Biochemist: The target is a bacterial low-complexity protein, possibly one domain of it: MSKRSNAYTPPESREELVQRYEGGERHFPGTDLSDADLSGVNLDGASFESLSWFFNSNFEGASMQGTSFRECNVKCASFRNSDLTGASFKLAAIESIDLDGAAMNGARFVGATFYGYTIEDENELPPAGGGTA

The starting nanobody, numbered sequentially along its chain, is: QVQLVESGGGLVQAGGSLRLSCAASGSISRFKILGWYRQAPGKQRELVAAIDKNGKIHYADSVKGRFTLSRDNAKNTVYLQMNSLKPEDTAVYYCNVEGRVQYWGQGTQVTVSS

Predicted starting complex, target first:
Amino acid sequence: MSKRSNAYTPPESREELVQRYEGGERHFPGTDLSDADLSGVNLDGASFESLSWFFNSNFEGASMQGTSFRECNVKCASFRNSDLTGASFKLAAIESIDLDGAAMNGARFVGATFYGYTIEDENELPPAGGGTA
Amino acid sequence: QVQLVESGGGLVQAGGSLRLSCAASGSISRFKILGWYRQAPGKQRELVAAIDKNGKIHYADSVKGRFTLSRDNAKNTVYLQMNSLKPEDTAVYYCNVEGRVQYWGQGTQVTVSS
């Protein structure tokens, strides 16, 4: 039996992520759940900072109050009708992110990038439709 | 692995047109973002045009109205029609496809003389 110290390993599925979150874990750096169906999950207060990948992942209807996606790749992810109150996307890659219907109070995007644009104002939100004009 | 081959670059006078093609060695339908970037001497690479998985096309402001991006999934090819070319459009143009992995072409030179 290995008693090794615990090297952290990122969760490899929706089920593992939710189980660890419900067990009290809040820090999940380096998670790659690209293309995953994460609809309806509760990840309030979780941090995926940094280098996590949720490319094309589905967070529709999820609760992510205060959740950090700082320095993560969320290109093409859907956050439709989710709760992003106080969430951070600082320095994230957000090309074609879908925020339609999301609760956005306090959400932060400074340093996030999409299609050659960098958000520079601390309170600026990306354009409607999740991309440039 | 996917290989991308650009063609259609060259020398053209200002006001002219070129059509760039990017042929992929495999299906492009599995990628979520496809498009063209360019890099002029001494500048950083910048977006020209990209199409996302929902068919929405994103153009740089500097080319909007003059350039048209299109795709042909049956031929695994992405096109960039460039009209009303200006000397400022002179650059190496790169094809890019992106899913969980990005692939880039080798680039094709476009030179617009005044």

Structural biologist: All structures and binding effects here are computed predictions, not measurements.

Biochemist: What does the first trial, p.Asp52Lys + p.Gly99Tyr in the nanobody, do?

Structural biologist: It is expected to hurt badly. Asp52 in CDR2 hydrogen-bonds to the target's Ser96, while Gly99 in CDR3 grazes its Phe55. The variant has no reliable placement, so either the charge reversal or the added bulk could be responsible.

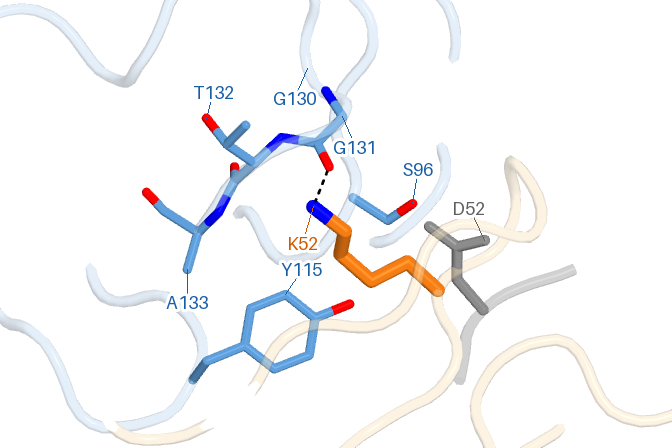
The p.Asp52Lys replacement near target Ser96 and Tyr115, with the old side chain gray, the new one orange and target residues blue. These views use one predicted model apiece and draw its polar contacts as dashes; only those that persist from model to model count as bonds in the text.

Biochemist: And p.Lys53Thr + p.Lys56Thr, both in CDR2?

Structural biologist: This pair is expected to hurt. Lys53 hydrogen-bonds to the target's Asn56 and Cys76 backbone, whereas the shorter threonine makes no lasting contact. Thr56 settles against target Thr132, apparently without compensating.

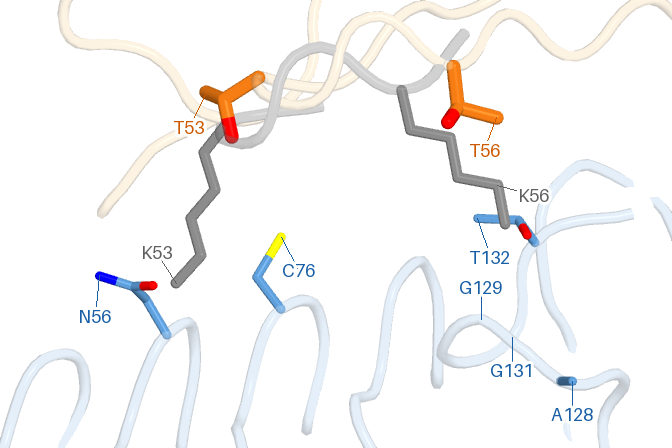
The p.Lys53Thr and p.Lys56Thr replacements with target Asn56, Cys76 and Thr132.

Biochemist: What about p.Lys53Pro alone?

Structural biologist: It is expected to make little difference. Proline gives up the lysine's hydrogen bonds but rests against target Cys76, while the binder's Glu98 loses its packing on target Phe55. Nonpolar contact may substitute for those bonds. We keep the starting design.

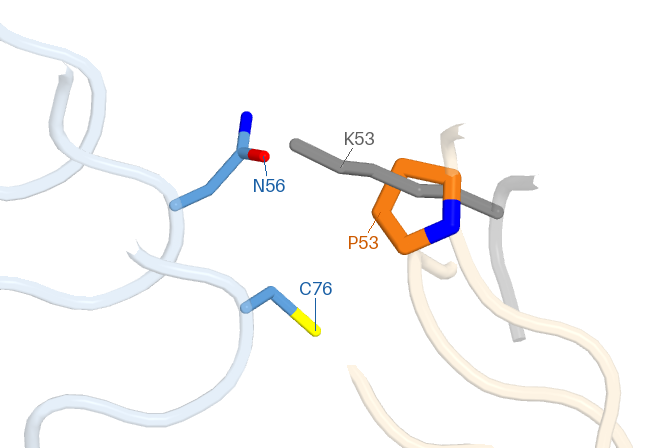
The p.Lys53Pro replacement beside target Asn56 and Cys76.

Biochemist: How does p.Lys56Ile fare?

Structural biologist: It is expected to help, and becomes the best design so far. Lysine only brushes the target's glycine-rich tail, whereas isoleucine lies against Gly130, Gly131 and Thr132. That uncharged stretch offers no salt bridge and may prefer a nonpolar neighbor.

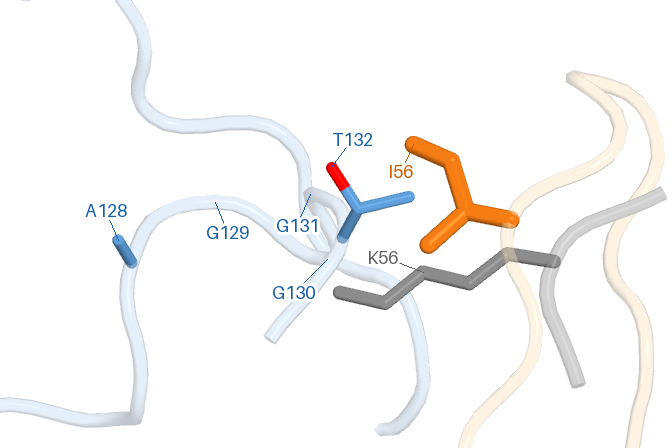
The p.Lys56Ile replacement beside target Gly130, Gly131 and Thr132.

Biochemist: From there, p.Ile56Ala + p.Gly99Ser?

Structural biologist: Together they are expected to help, and both carry forward. Ala56 contacts target Gly129 instead, and Ser99 still only grazes Phe55. The binder's Ile57 gains a backbone hydrogen bond with Gly130, its Ile33 reaches Ser96 and its His58 reaches Phe114, although Asp52 loses its hydrogen bond. A smaller side chain may let the tail approach, but neither replacement is tested alone.

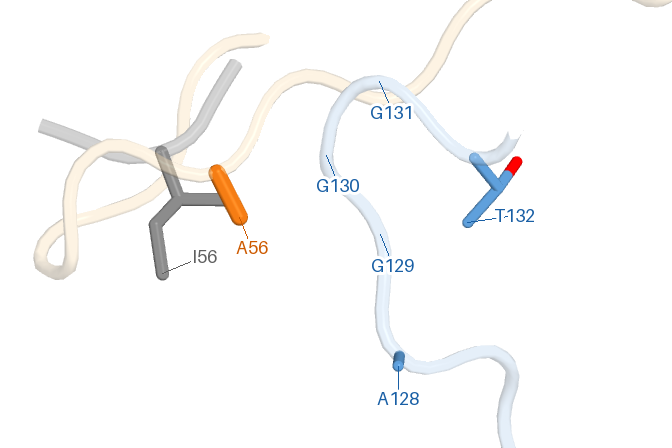
The p.Ile56Ala replacement along the target's tail, from Ala128 to Thr132.

Biochemist: What happens with p.Ile33Asp + p.Ile57Leu + p.Ser99Thr?

Structural biologist: They are expected to hurt severely, leaving no trustworthy pose. Ile33 in CDR1 sits against the target's Cys76, Ser96 and Tyr115, and burying a charge there could be costly. Changes at the tail-contacting position 57 and at 99 may also contribute.

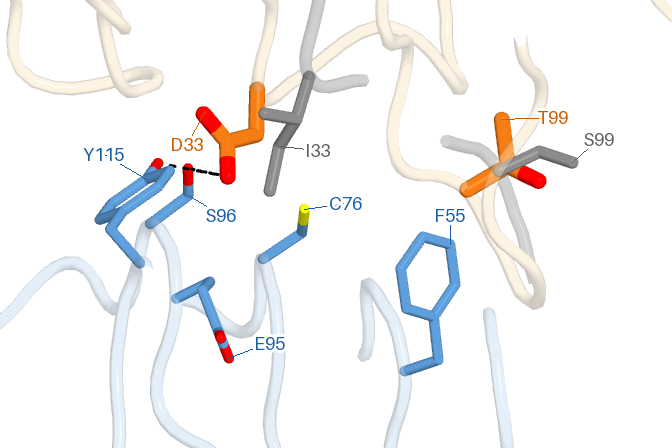
The p.Ile33Asp and p.Ser99Thr replacements near target Phe55, Cys76, Ser96 and Tyr115.

Biochemist: And p.Lys53Phe + p.Ile57Thr + p.Arg100Lys?

Structural biologist: This combination is expected to help, making it the best design so far. Phe53 keeps the packing on target Cys76 without lysine's hydrogen bonds, and Thr57 loses the backbone bond to Gly130. In CDR3, Lys100 preserves arginine's salt bridge with target Asp32 and lies against Ser34 and Phe55.

The pose shifts, restoring the binder's Asp52 bond to Ser96 and Glu98 packing on Phe55, while the contacts with Gly129 and Phe114, and that of Ile33 with Ser96, disappear. The new seating may explain the gain, but no single replacement can be credited.

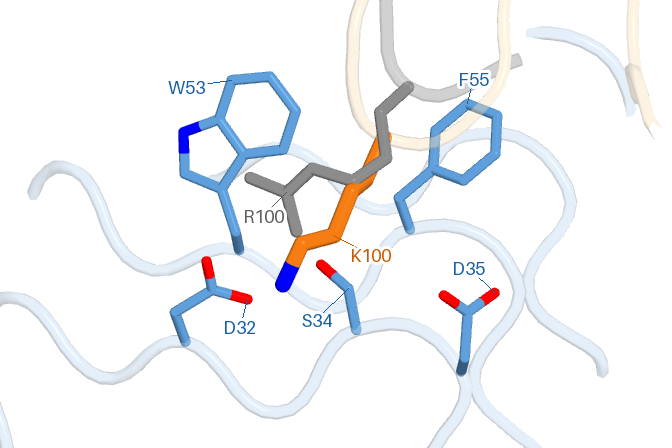
The p.Arg100Lys replacement with target Asp32, Ser34, Trp53 and Phe55.

Biochemist: Building on that, what about p.Lys32Leu + p.Ala56Ser + p.His58Thr?

Structural biologist: That trial is expected to hurt greatly. In CDR1, Leu32 retains the target's Phe55 and Asn56 but misses Cys76, which lysine reaches. Ser56 has no persistent contact, and Thr58 still meets target Tyr115. The binder shifts and its Phe53 also leaves Cys76, so uncovering that cysteine may be part of the cost.

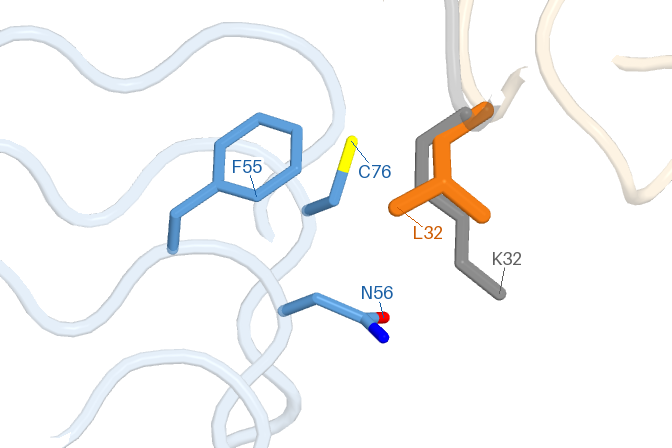
The p.Lys32Leu replacement with target Phe55, Asn56 and Cys76.

Biochemist: What does p.Glu98Asp do?

Structural biologist: It is expected to hurt a great deal. Both acids form a salt bridge from CDR3 to target Lys75, but only glutamate also packs against Phe55. Its extra methylene seems to matter, since charge alone is not enough.

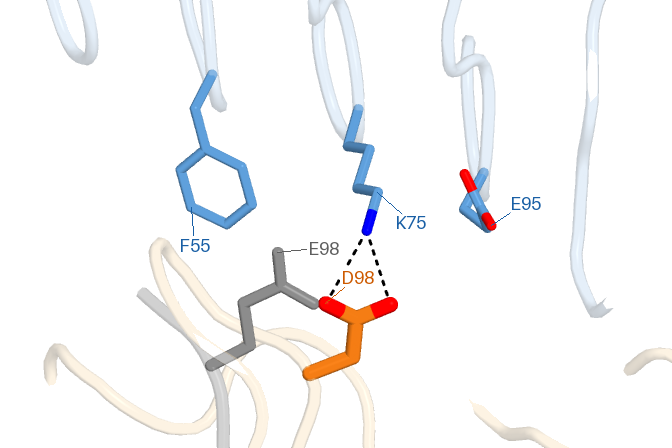
The p.Glu98Asp replacement near target Phe55 and Lys75.

Biochemist: Next, p.Ile33Tyr + p.Phe53Leu + p.Lys100Arg?

Structural biologist: These are expected to hurt heavily, and no dependable pose emerges. Tyrosine may crowd the space Ile33 fills between target Cys76 and Tyr115, while leucine removes the ring beside Cys76. Arginine works at 100 in earlier designs, making it a less likely cause.

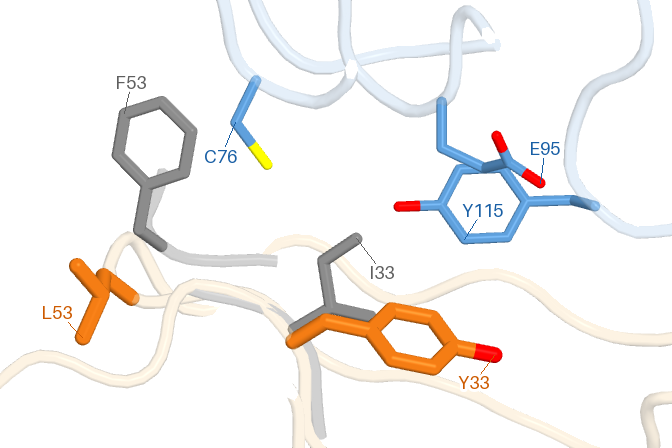
The p.Ile33Tyr and p.Phe53Leu replacements, laid onto the earlier design's pose, near target Cys76, Glu95 and Tyr115.

Biochemist: How about p.His58Asn + p.Ser99Gly?

Structural biologist: They are expected to hurt. Asn58 in CDR2 keeps histidine's contact with target Tyr115 and adds hydrogen bonds to Gly130 and Thr132, while Gly99 grazes Phe55 as serine does. The binder's Lys100 also gains Trp53. These contacts don't explain the decline.

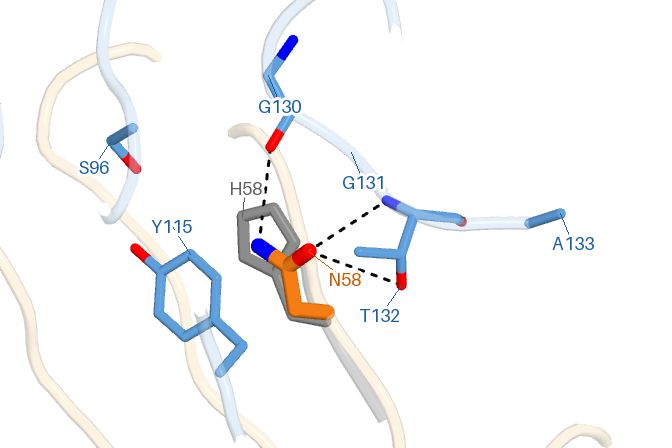
The p.His58Asn replacement with target Tyr115, Gly130 and Thr132.

Biochemist: And p.Asp52Glu?

Structural biologist: It is expected to hurt. Glutamate keeps the hydrogen bond to target Ser96 and adds another to Tyr115, but the pose moves and the binder's Phe53 comes off Cys76. The longer side chain may push CDR2 out of position.

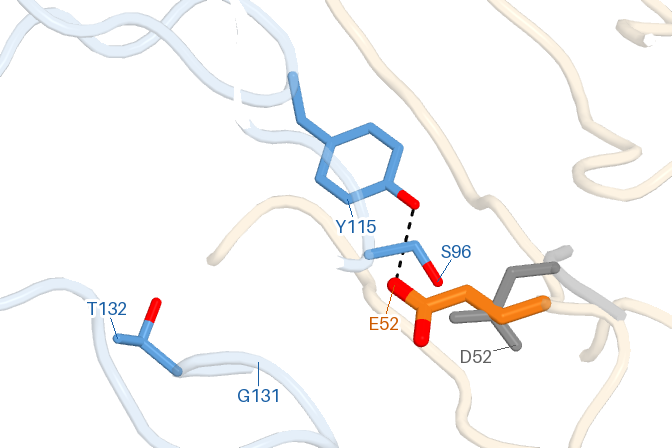
The p.Asp52Glu replacement beside target Ser96 and Tyr115.

Biochemist: What about p.Asp52Ser?

Structural biologist: That is expected to hurt sharply. Serine scarcely reaches target Ser96, losing aspartate's hydrogen bond and packing. Together with the glutamate result, this suggests aspartate has the length and chemistry this site favors.

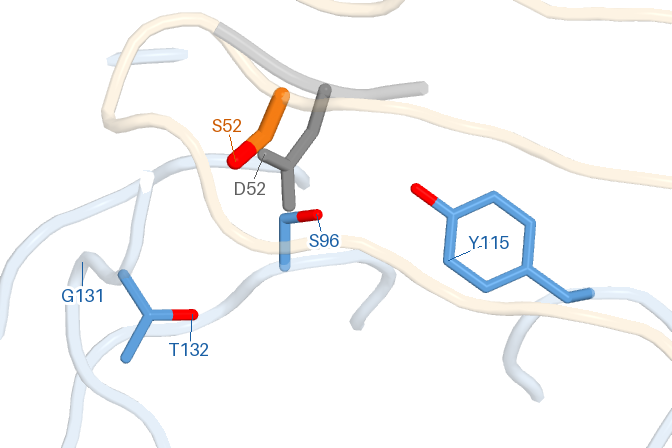
The p.Asp52Ser replacement near target Ser96 and Tyr115.

Biochemist: What comes of p.Ala50Ser + p.Asp52Trp + p.Asn54Gly?

Structural biologist: This CDR2 trio is expected to hurt badly, with no credible placement. Ala50 lies against target Tyr115, and Asn54 just skims Gly130. Exchanging the Ser96-bonding aspartate for a bulky ring is a plausible cause, though the other replacements could contribute.

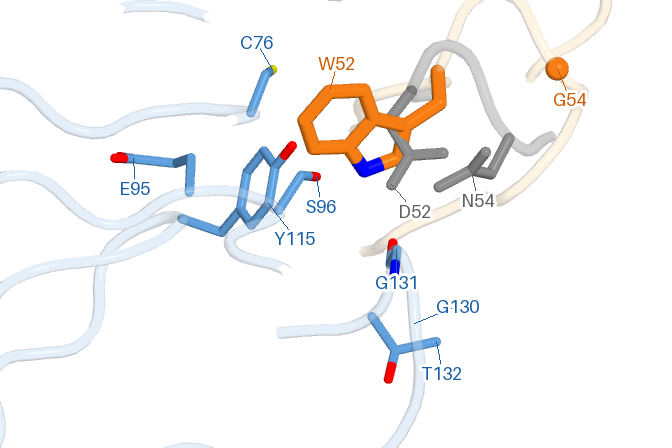
The p.Asp52Trp and p.Asn54Gly replacements, laid onto the earlier design's pose, near target Ser96, Tyr115 and Gly130.

Biochemist: And p.Ile33Phe + p.Phe53Ile?

Structural biologist: The swap is expected to hurt severely, and the pose becomes uncertain. Both original residues touch target Cys76, and Ile33 also meets Tyr115. Overall composition is unchanged, so where the ring and the branched side chain sit appears to matter.

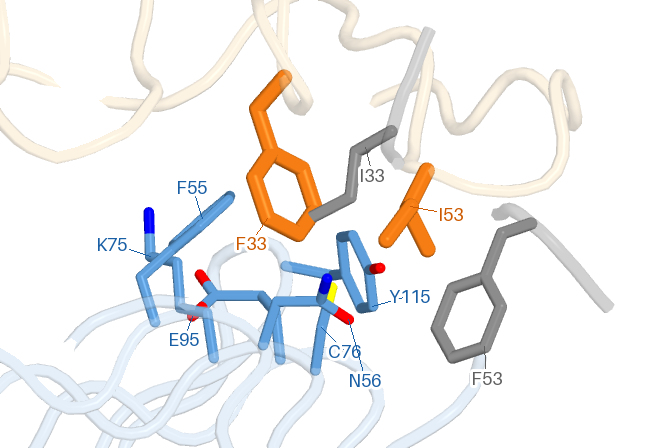
The p.Ile33Phe and p.Phe53Ile replacements near target Asn56, Cys76 and Tyr115.

Biochemist: What about p.Phe53Leu + p.Lys100Ser?

Structural biologist: It is expected to hurt. Leu53 leaves target Cys76 and merely brushes Asn56, while Ser100 gives up the salt bridge to Asp32 and close packing on Ser34 and Phe55. The binder's Lys32 and Asp52 also lose packing on Cys76 and Ser96, respectively. Both new side chains may be too small.

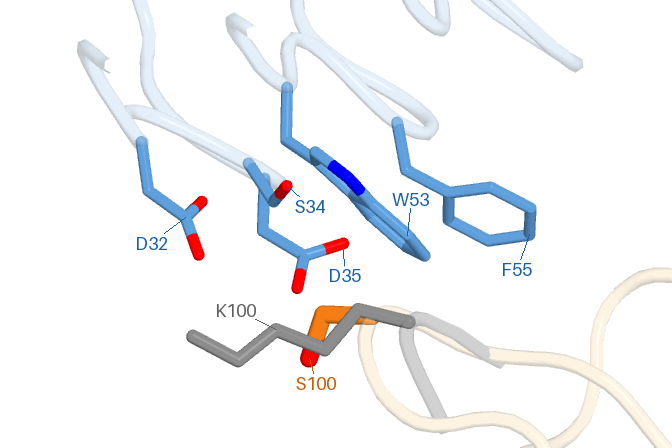
The p.Lys100Ser replacement with target Asp32, Ser34 and Phe55.

Biochemist: Which design comes out best overall?

Structural biologist: The one from the seventh trial, carrying p.Lys53Phe + p.Lys56Ala + p.Ile57Thr + p.Gly99Ser + p.Arg100Lys relative to the start. It has a confidently modelled interface and is predicted to bind far better than the starting nanobody.

Its sequence is: QVQLVESGGGLVQAGGSLRLSCAASGSISRFKILGWYRQAPGKQRELVAAIDFNGATHYADSVKGRFTLSRDNAKNTVYLQMNSLKPEDTAVYYCNVESKVQYWGQGTQVTVSS

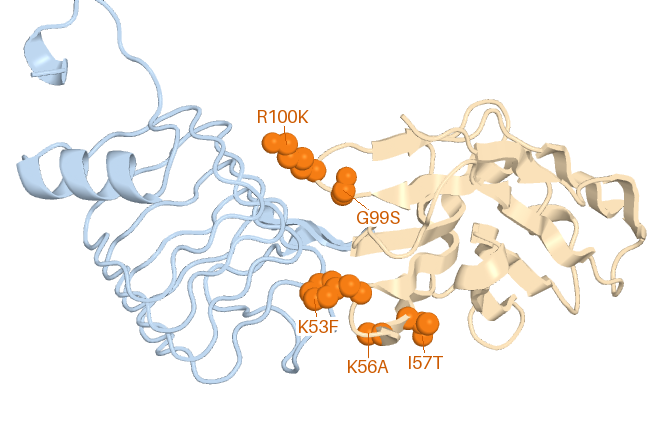
The whole final complex, with the target pale blue, the binder pale orange and side chains that differ from the start as orange spheres.

Biochemist: So what does this target want from a binder?

Structural biologist: The predictions favor aspartate at binder position 52 to hydrogen-bond with target Ser96, and glutamate at 98 to pair with Lys75 while packing on Phe55. Single replacements support both. They also favor a long, positive side chain at 100 facing Asp32 and, at 56, a nonpolar residue over lysine.

Around the target's Cys76, they favor the binder's Lys32, Ile33 and Phe53, though that evidence comes mostly from combined replacements. The binder's Ile33, Leu47, Ala50 and His58 cover target Tyr115, and its framework Asp61 hydrogen-bonds to Tyr117.

They argue against resizing the acids at 52 and 98 and, less certainly, against charge or aromatic bulk at 33. Extra hydrogen bonds alone do not ensure better predicted binding, particularly when packing on Cys76 is lost.